Shaping a minibinder against RecX

RecX is a bacterial regulatory protein that modulates the recombination protein RecA. The site considered here is mostly helical and rich in acidic side chains, with some nonpolar surface and a tryptophan among them.

The target sequence, which may be one domain of the protein: MESSIKNKIEHYCAYQERCHYDVSSKLNKLGVFGDEVDEYVCYLIDKNFLSETRFTEAYVRGKFNYNNWGKIKIARELKSKKISDWNIENALNQISNKDYTEKLKVLCAKQIKSSDKNKFELKNKIIRSLSYKGWEVDLIVVSLNQLIK

The starting design, a minibinder of 92 residues: SESEEQKEERREVIRRIKKALPQLKKELKYLKEDGDADPELIKKVERLIKYLESVLEADRKGEKQSLDDAEFYLYVAERRAKRLKRERREKQ

Modelled complex:
């Protein structure tokens, strides 16, 4: 392994949690291809610079806490990064049902405060908005029924 | 905490590791006996074996571990073993 590339990829991983897919892409940009990419990834795993599980857990926490994404969107984005269903399920299950439901209720309430008078149009608008962010339609409906009588 | 599907995926990875290790250790032995073998290649094979053994040890202890990382390492190990076996046969 070339020393300059080794240092750069170690720093890339140390800066924040990375997944295998992102590390492979970074290595390609550094001019590393083929089997050598896999050798770098194994090296990084062995030295604890890289953990697919740590990345997935950090990603879920970040998107849920700061971007207000629901599980559907988080899972879809993780699949696009080639994260296994095993890892996705493991990380998403760390969000308690209580925390998940409470955040959804808060998000619904915020959109109700800027409301139209037509309850039908308001509910449909909120469903579309939060479904786009990956919240389950059935959960959105339950939350709205609790907030809009 | 682990679903039945997750347990089966973990068992399959563990089974594959147990199958791959004997062949990889066999090829390492041949490399060490070959006076012309690249020392860096020997180190690569030793690292693969050491990591895979650590996965088996963690599983025996019931310790949580990244199944994706283990499976990736196993993929690399399996490919390496096949290549080493092919190259050894070509020398014969």
């Amino acid at each position: 392994m070339e020393s300059s590339i080794k240092n750069k990829i170690e720093h890339y991983c140390a800066y924040q949690e990375r997944c295998h897919y992102d590390v492979s892409s970074k290595l390609n940009k550094l001019g590393v291809f083929g089997d050598e990419v896999d050798e770098y990834v194994c090296y990084l795993i062995d030295k604890n610079f890289l953990s697919e599980t740590r990345f997935t857990e950090a990603y879920v926490r970040g998107k849920f806490n700061y971007n207000n994404w629901g599980k559907i969107k988080i899972a879809r984005e993780l699949k696009s990064k080639k994260i296994s269903d095993w890892n996705i399920e493991n990380a998403l299950n760390q969000i308690s049902n209580k925390d998940y439901t409470e955040k959804l209720k808060v998000l619904c309430a915020k959109q109700i405060k800027s409301s139209d008078k037509n309850k039908f149009e308001l509910k449909n608008k909120i469903i579309r908005s939060l479904s786009y962010k990956g919240w389950e339609v059935d959960l959105i409906v339950v939350s709205l029924n609790q907030l809009i009588k | 905490s682990e679903s039945e599907e997750q347990k089966e995926e973990r068992r399959e990875v563990i089974r594959r590791i147990k199958k791959a290790l004997p062949q990889l250790k066999k090829e390492l032995k041949y490399l060490k006996e070959d006076g012309d073998a690249d020392p860096e290649l020997i180190k690569k094979v030793e690292r693969l074996i050491k990591y895979l053994e650590s996965v088996l040890e963690a599983d025996r202890k019931g310790e949580k571990q990244s199944l994706d990382d283990a499976e990736f390492y196993l993929y690399v190990a399996e490919r390496r073993a096949k290549r080493l076996k092919r190259e050894r046969r070509e020398k014969q």

All structures and binding outcomes here are computed predictions, and none comes from an experiment.

At the start, the binder meets RecX mainly through its third helix, with further contacts from the first two helices and a loop. Each step applies a pair of mutations to the working design, meaning the most favorable design so far, and is judged against it.

The first step puts histidine in place of Lys44 and glutamine in place of Tyr73. The predicted binding verdict: much worsened. Lys44, on helix 2, forms a salt bridge with target Glu39, while Tyr73, on helix 3, lies against target Cys42 and Ile45. The variant cannot be placed reliably on RecX, so its contacts are unknown. Glutamine may cover that nonpolar surface poorly, but either mutation could be responsible.

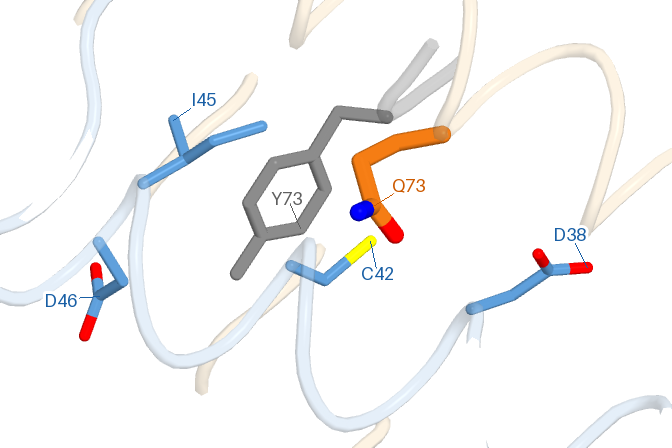
Glutamine (orange) in place of Tyr73 (gray), overlaid on the earlier pose, with target Asp38, Cys42, Ile45 and Asp46 in blue. Here and below, any dashes link polar atoms that lie close in one sampled model; the description keeps to bonds found in a majority of the models.

The second step puts serine in place of Asp69 and isoleucine in place of Arg80, both on helix 3. The computed result is far weaker binding. Asp69 hydrogen-bonds to target His20 and the backbone of target Glu52, and rests against Ile45 and Ser51 of RecX. Arg80 pairs with target Glu39. Serine is shorter than aspartate and isoleucine cannot form a salt bridge, though no dependable structure shows which loss matters.

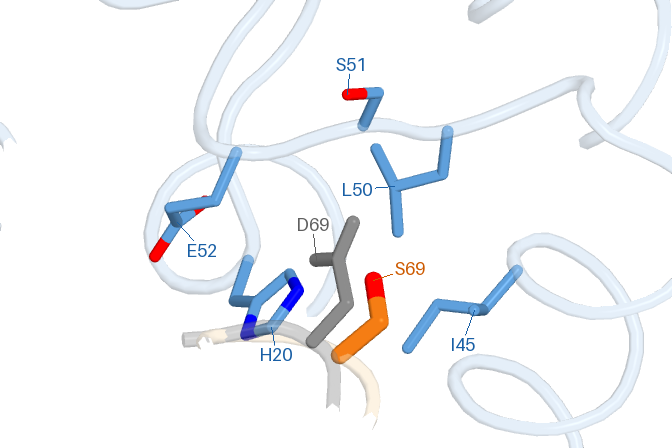
Serine in place of Asp69, overlaid on the earlier pose, with target His20, Ile45, Ser51 and Glu52.

The third step puts leucine in place of Gln6 and lysine in place of Glu9, both on helix 1. In the modelled complex, this variant binds more favorably than the working design. Leu6 gives up the glutamine's hydrogen bond to the backbone of target Trp86 but stays against that residue. Lys9 also settles against Trp86, which the glutamate only grazes. Leucine and the long carbon chain of lysine plausibly suit an aromatic ring, and a positive charge may suit this acidic site. Both mutations are carried forward.

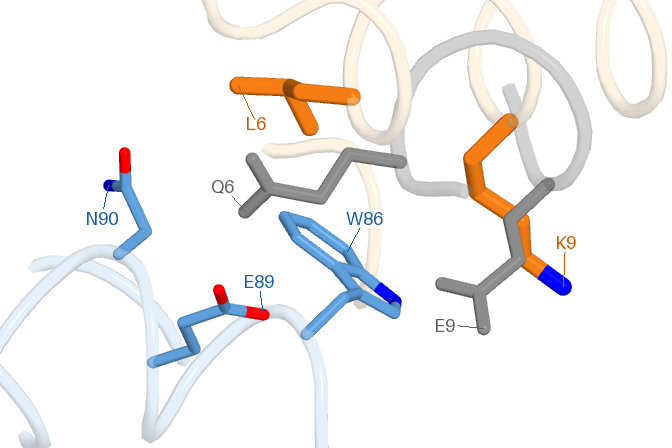
Leucine in place of Gln6 and lysine in place of Glu9, with target Trp86, Glu89 and Asn90.

The fourth step puts histidine in place of Asp68 and glycine in place of Tyr73. Compared with the working design, this binder shows a large loss of predicted affinity. Asp68, early in helix 3, hydrogen-bonds to target Ser84, Trp86 and Asn87. Glycine removes the ring covering target Cys42 and Ile45, and it also tends to destabilize helices. The variant's placement is too uncertain to reveal new contacts.

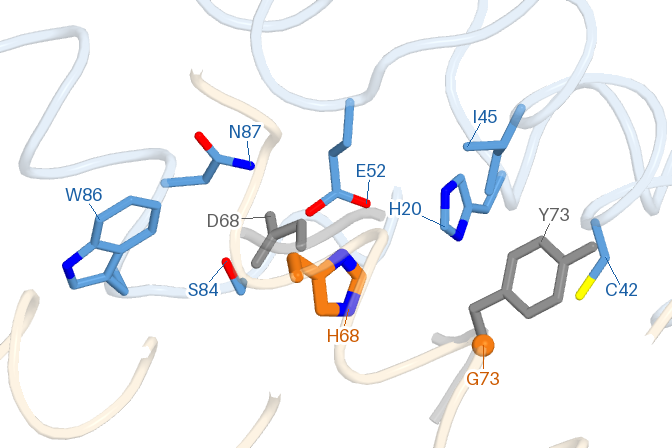
Histidine in place of Asp68 and glycine in place of Tyr73, with target Cys42, Ile45, Glu52, Ser84, Trp86 and Asn87.

The fifth step puts tyrosine in place of Asp69 and histidine in place of Phe72. Predicted binding is greatly worsened. Phe72, on helix 3, nestles among target His20, Asp38, Val41 and Cys42. No trustworthy arrangement emerges for the variant. Tyrosine may be too bulky to reproduce the aspartate's hydrogen bonds, and histidine offers less nonpolar surface than phenylalanine.

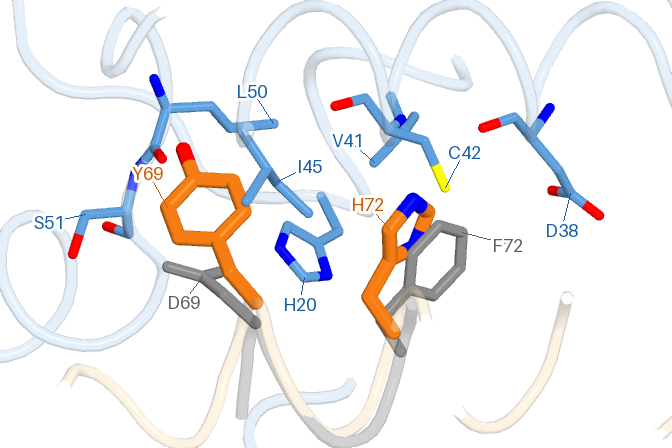
Histidine in place of Phe72 and tyrosine in place of Asp69, overlaid on the earlier pose, with target His20, Asp38, Val41, Cys42 and Ile45.

The sixth step puts glutamine in place of Lys44 and glutamate in place of Asp69. Binding is computed to be much weaker. Gln44 still touches target Glu39, without the salt bridge. Glu69 retains contact with target Ile45 but loses the hydrogen bonds to His20 and the Glu52 backbone. A new bond from binder Tyr73 to the backbone of target Cys42 does not compensate. Since glutamate keeps the charge, the bonds at position 69 seem to depend on side chain length.

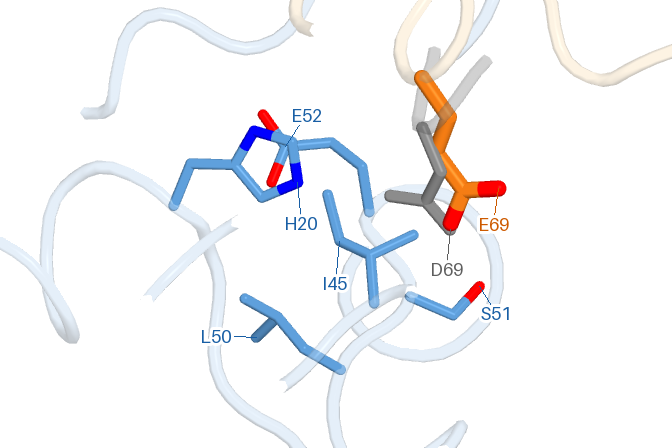
Glutamate in place of Asp69, with target His20, Ile45, Ser51 and Glu52.

The seventh step puts asparagine in place of Glu5 and tryptophan in place of Lys9. In the modelled complex, the variant binds about as favorably as the working design. Glu5, on helix 1, sits near the like charge of target Glu89, whereas Asn5 makes no lasting contact. Trp9 leans on target Trp86, as the lysine does. Removing a likely repulsion and adding a ring bring no net benefit, and neither mutation is kept.

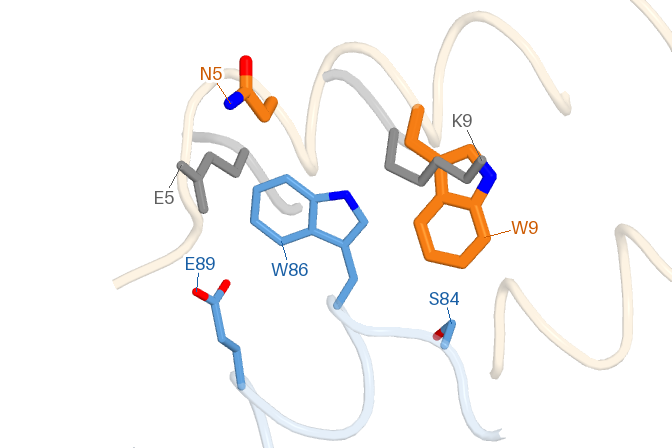
Tryptophan in place of Lys9 and asparagine in place of Glu5, with target Ser84, Trp86 and Glu89.

The eighth step puts tyrosine in place of both Lys9 and Lys44. Relative to the working design, predicted affinity is essentially unchanged. Tyr9 loses regular contact with target Trp86. Tyr44 touches target Glu39, but the salt bridges to that residue from binder positions 44 and 80 disappear. This suggests that neither lysine is essential, and points toward Glu69 as the main problem in the sixth step. The working design stays as it is.

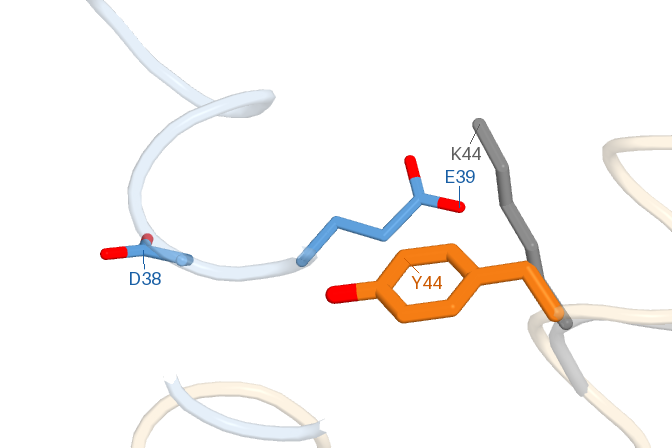
Tyrosine in place of Lys44, with target Asp38 and Glu39.

The ninth step puts tryptophan in place of Leu67 and aspartate in place of Tyr73. The verdict on predicted binding: far worse. Leu67, on helix 3, rests on target Trp86, and Tyr73 on target Cys42 and Ile45. The variant has no well-defined position on RecX. Aspartate would bring a negative charge to nonpolar surface near target Asp46, and tryptophan might crowd Trp86.

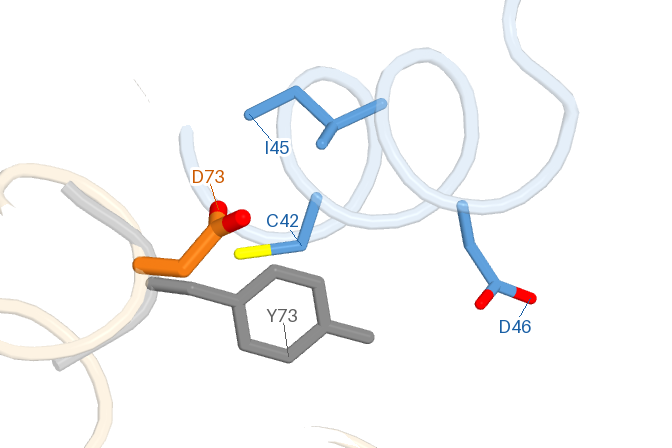
Aspartate in place of Tyr73, overlaid on the earlier pose, with target Cys42, Ile45 and Asp46.

The tenth step puts arginine in place of Glu5 and alanine in place of Asp69. The calculation gives much weaker binding. Arg5 turns the like-charge pairing with target Glu89 into a salt bridge. Ala69, however, only brushes target Ile45, and its methyl group cannot hydrogen-bond to target His20 or Glu52. The new salt bridge apparently cannot repay what is lost at position 69.

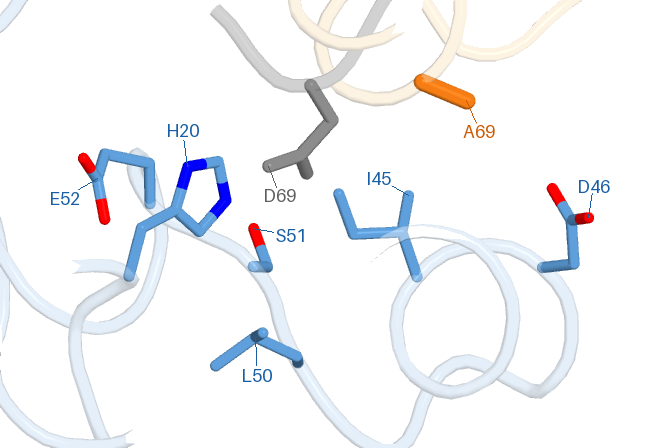
Alanine in place of Asp69, with target His20, Ile45, Ser51 and Glu52.

The eleventh step puts alanine in place of Leu6 and isoleucine in place of Asp69. The modelled variant binds less favorably than the working design. Ala6 no longer holds contact with target Trp86, and Ile69 trades the aspartate's hydrogen bonds for nonpolar contact with target Cys42 and Ile45. The binder also sits differently on RecX, so the result may reflect more than these local changes.

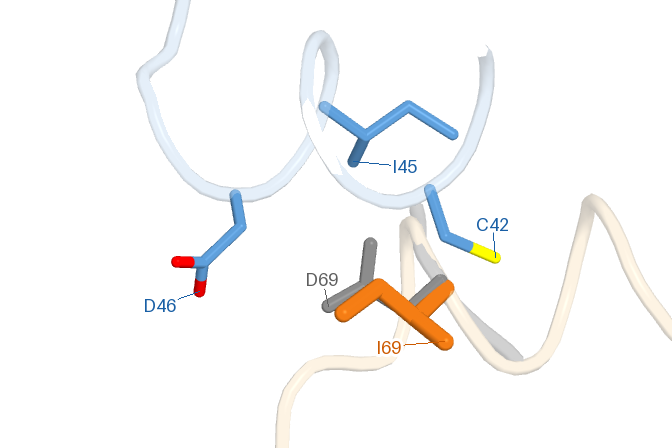
Isoleucine in place of Asp69, with the earlier binder overlaid on the new pose, beside target Cys42, Ile45 and Asp46.

The twelfth step puts glycine in place of Leu6 and arginine in place of Phe72. Against the working design, this binder shows a loss of predicted affinity. Gly6 has no side chain to offer target Trp86. On RecX, Arg72 still touches His20 and Val41, exchanges Cys42 for Ile45, and forms a salt bridge with Asp38. Elsewhere, binder Tyr73 gains a hydrogen bond to the backbone of target Cys42, and binder Lys44 loses its salt bridge. The lost nonpolar contact may outweigh the polar gains.

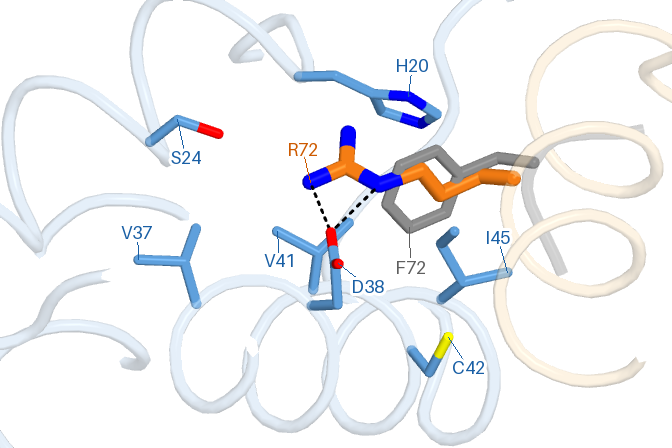
Arginine in place of Phe72, with target His20, Asp38, Val41, Cys42 and Ile45.

The thirteenth step puts asparagine in place of Ser54 and proline in place of Asp68. Predicted binding is improved. Position 54, on helix 2, has no consistent contact with RecX before or after. Pro68 gives up the hydrogen bonds to target Ser84, Trp86 and Asn87, but stays against target Glu52 and Trp86 without placing a negative charge beside that glutamate. Binder Asp69 now also rests on Glu52, and binder Tyr73 touches and hydrogen-bonds to target Asp46. Relief of repulsion is a plausible reason, and proline is often tolerated in a helix's first turn, but its effect is not isolated. Both mutations are carried forward.

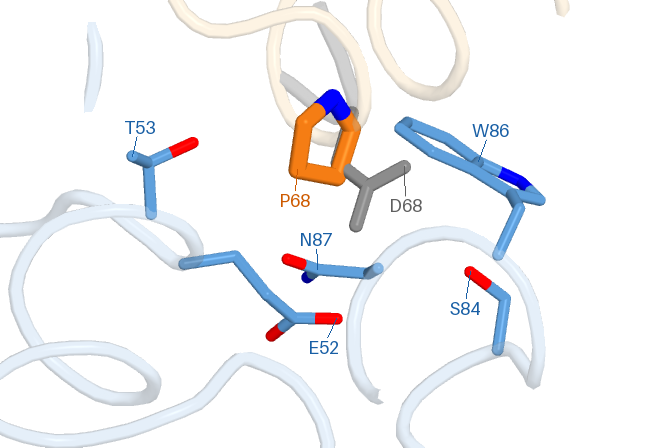
Proline in place of Asp68, with target Glu52, Thr53, Ser84, Trp86 and Asn87.

The fourteenth step puts phenylalanine in place of Tyr51 and glutamate in place of Lys85. Computed binding is practically unaltered. Either ring at position 51, on helix 2, lies against target Ile45, so the hydroxyl appears dispensable. Position 85, on helix 3, makes no persistent contact with either charge. Neither mutation is kept.

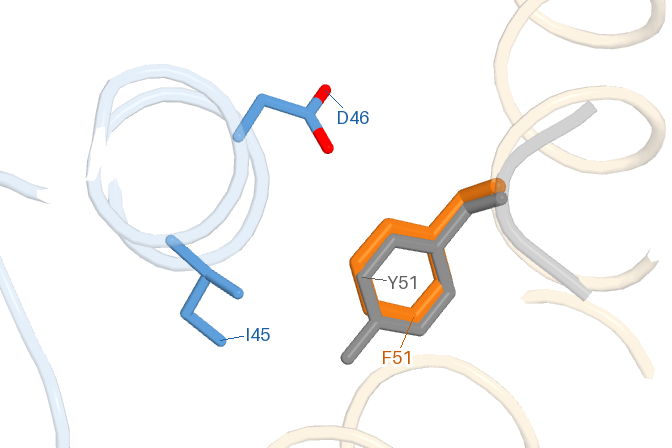
Phenylalanine in place of Tyr51, with target Ile45 and Asp46.

The fifteenth step puts arginine in place of both Lys9 and Ser66. In the modelled complex, the variant binds far less favorably than the working design. Arg9 only skims target Asp85 and Trp86, where the lysine lies against the latter. Ser66, in the loop before helix 3, hydrogen-bonds to target Thr53; Arg66 bonds to target Asn48 instead and approaches the like charge of target Arg54. Binder Asp69 loses its close fit against target Ser51 and Glu52, and binder Tyr73 its bond to target Asp46. A large positive residue in this loop may disturb the neighboring helix, though Arg9 could contribute.

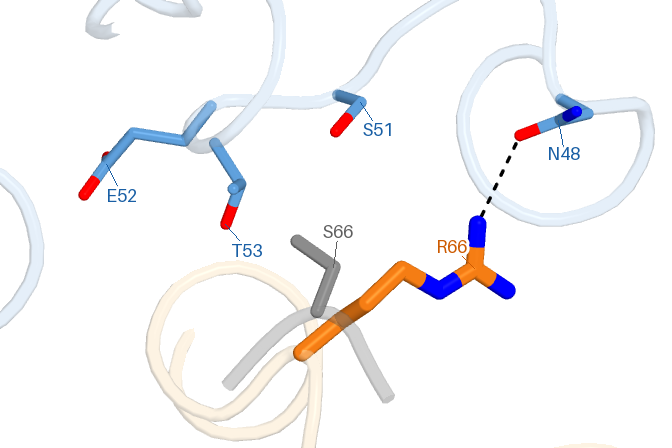
Arginine in place of Ser66, with target Asn48, Ser51, Glu52 and Thr53.

The best design overall comes from the thirteenth step and is predicted to bind far better than the start, with a confidently modelled interface. It carries leucine in place of Gln6, lysine in place of Glu9, asparagine in place of Ser54 and proline in place of Asp68.

Its sequence: SESEELKEKRREVIRRIKKALPQLKKELKYLKEDGDADPELIKKVERLIKYLENVLEADRKGEKQSLPDAEFYLYVAERRAKRLKRERREKQ

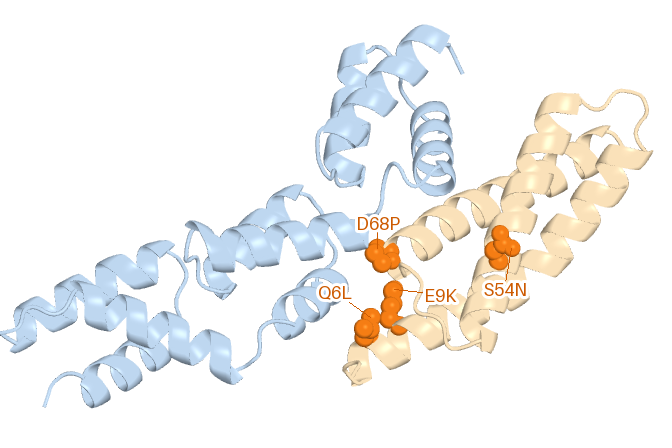
The whole final complex, with RecX pale blue, the binder pale orange and the side chains that differ from the start as orange spheres.

The predictions favor a binder anchored by helix 3, with aspartate at 69 bonding to target His20 and the Glu52 backbone, phenylalanine at 72 against target Val41 and Cys42, and tyrosine at 73 against target Cys42 and Asp46. Every variant that replaces one of these fares worse, although always alongside a second mutation. Around target Trp86, the favored combination is leucine at binder positions 6 and 67 with an uncharged proline at 68. Binder Arg79 and Arg83 form salt bridges with target Asp35, but their importance is untested. Binder positions 5, 9, 44 and 51 accept some substitutions.

The predictions argue against resizing Asp69 even with its charge preserved, trading the rings at 72 and 73 for small or more polar side chains, shrinking Leu6, or putting a long positive residue in place of Ser66. Acidic as this site is, they favor preserving these close fits over adding a salt bridge at their expense.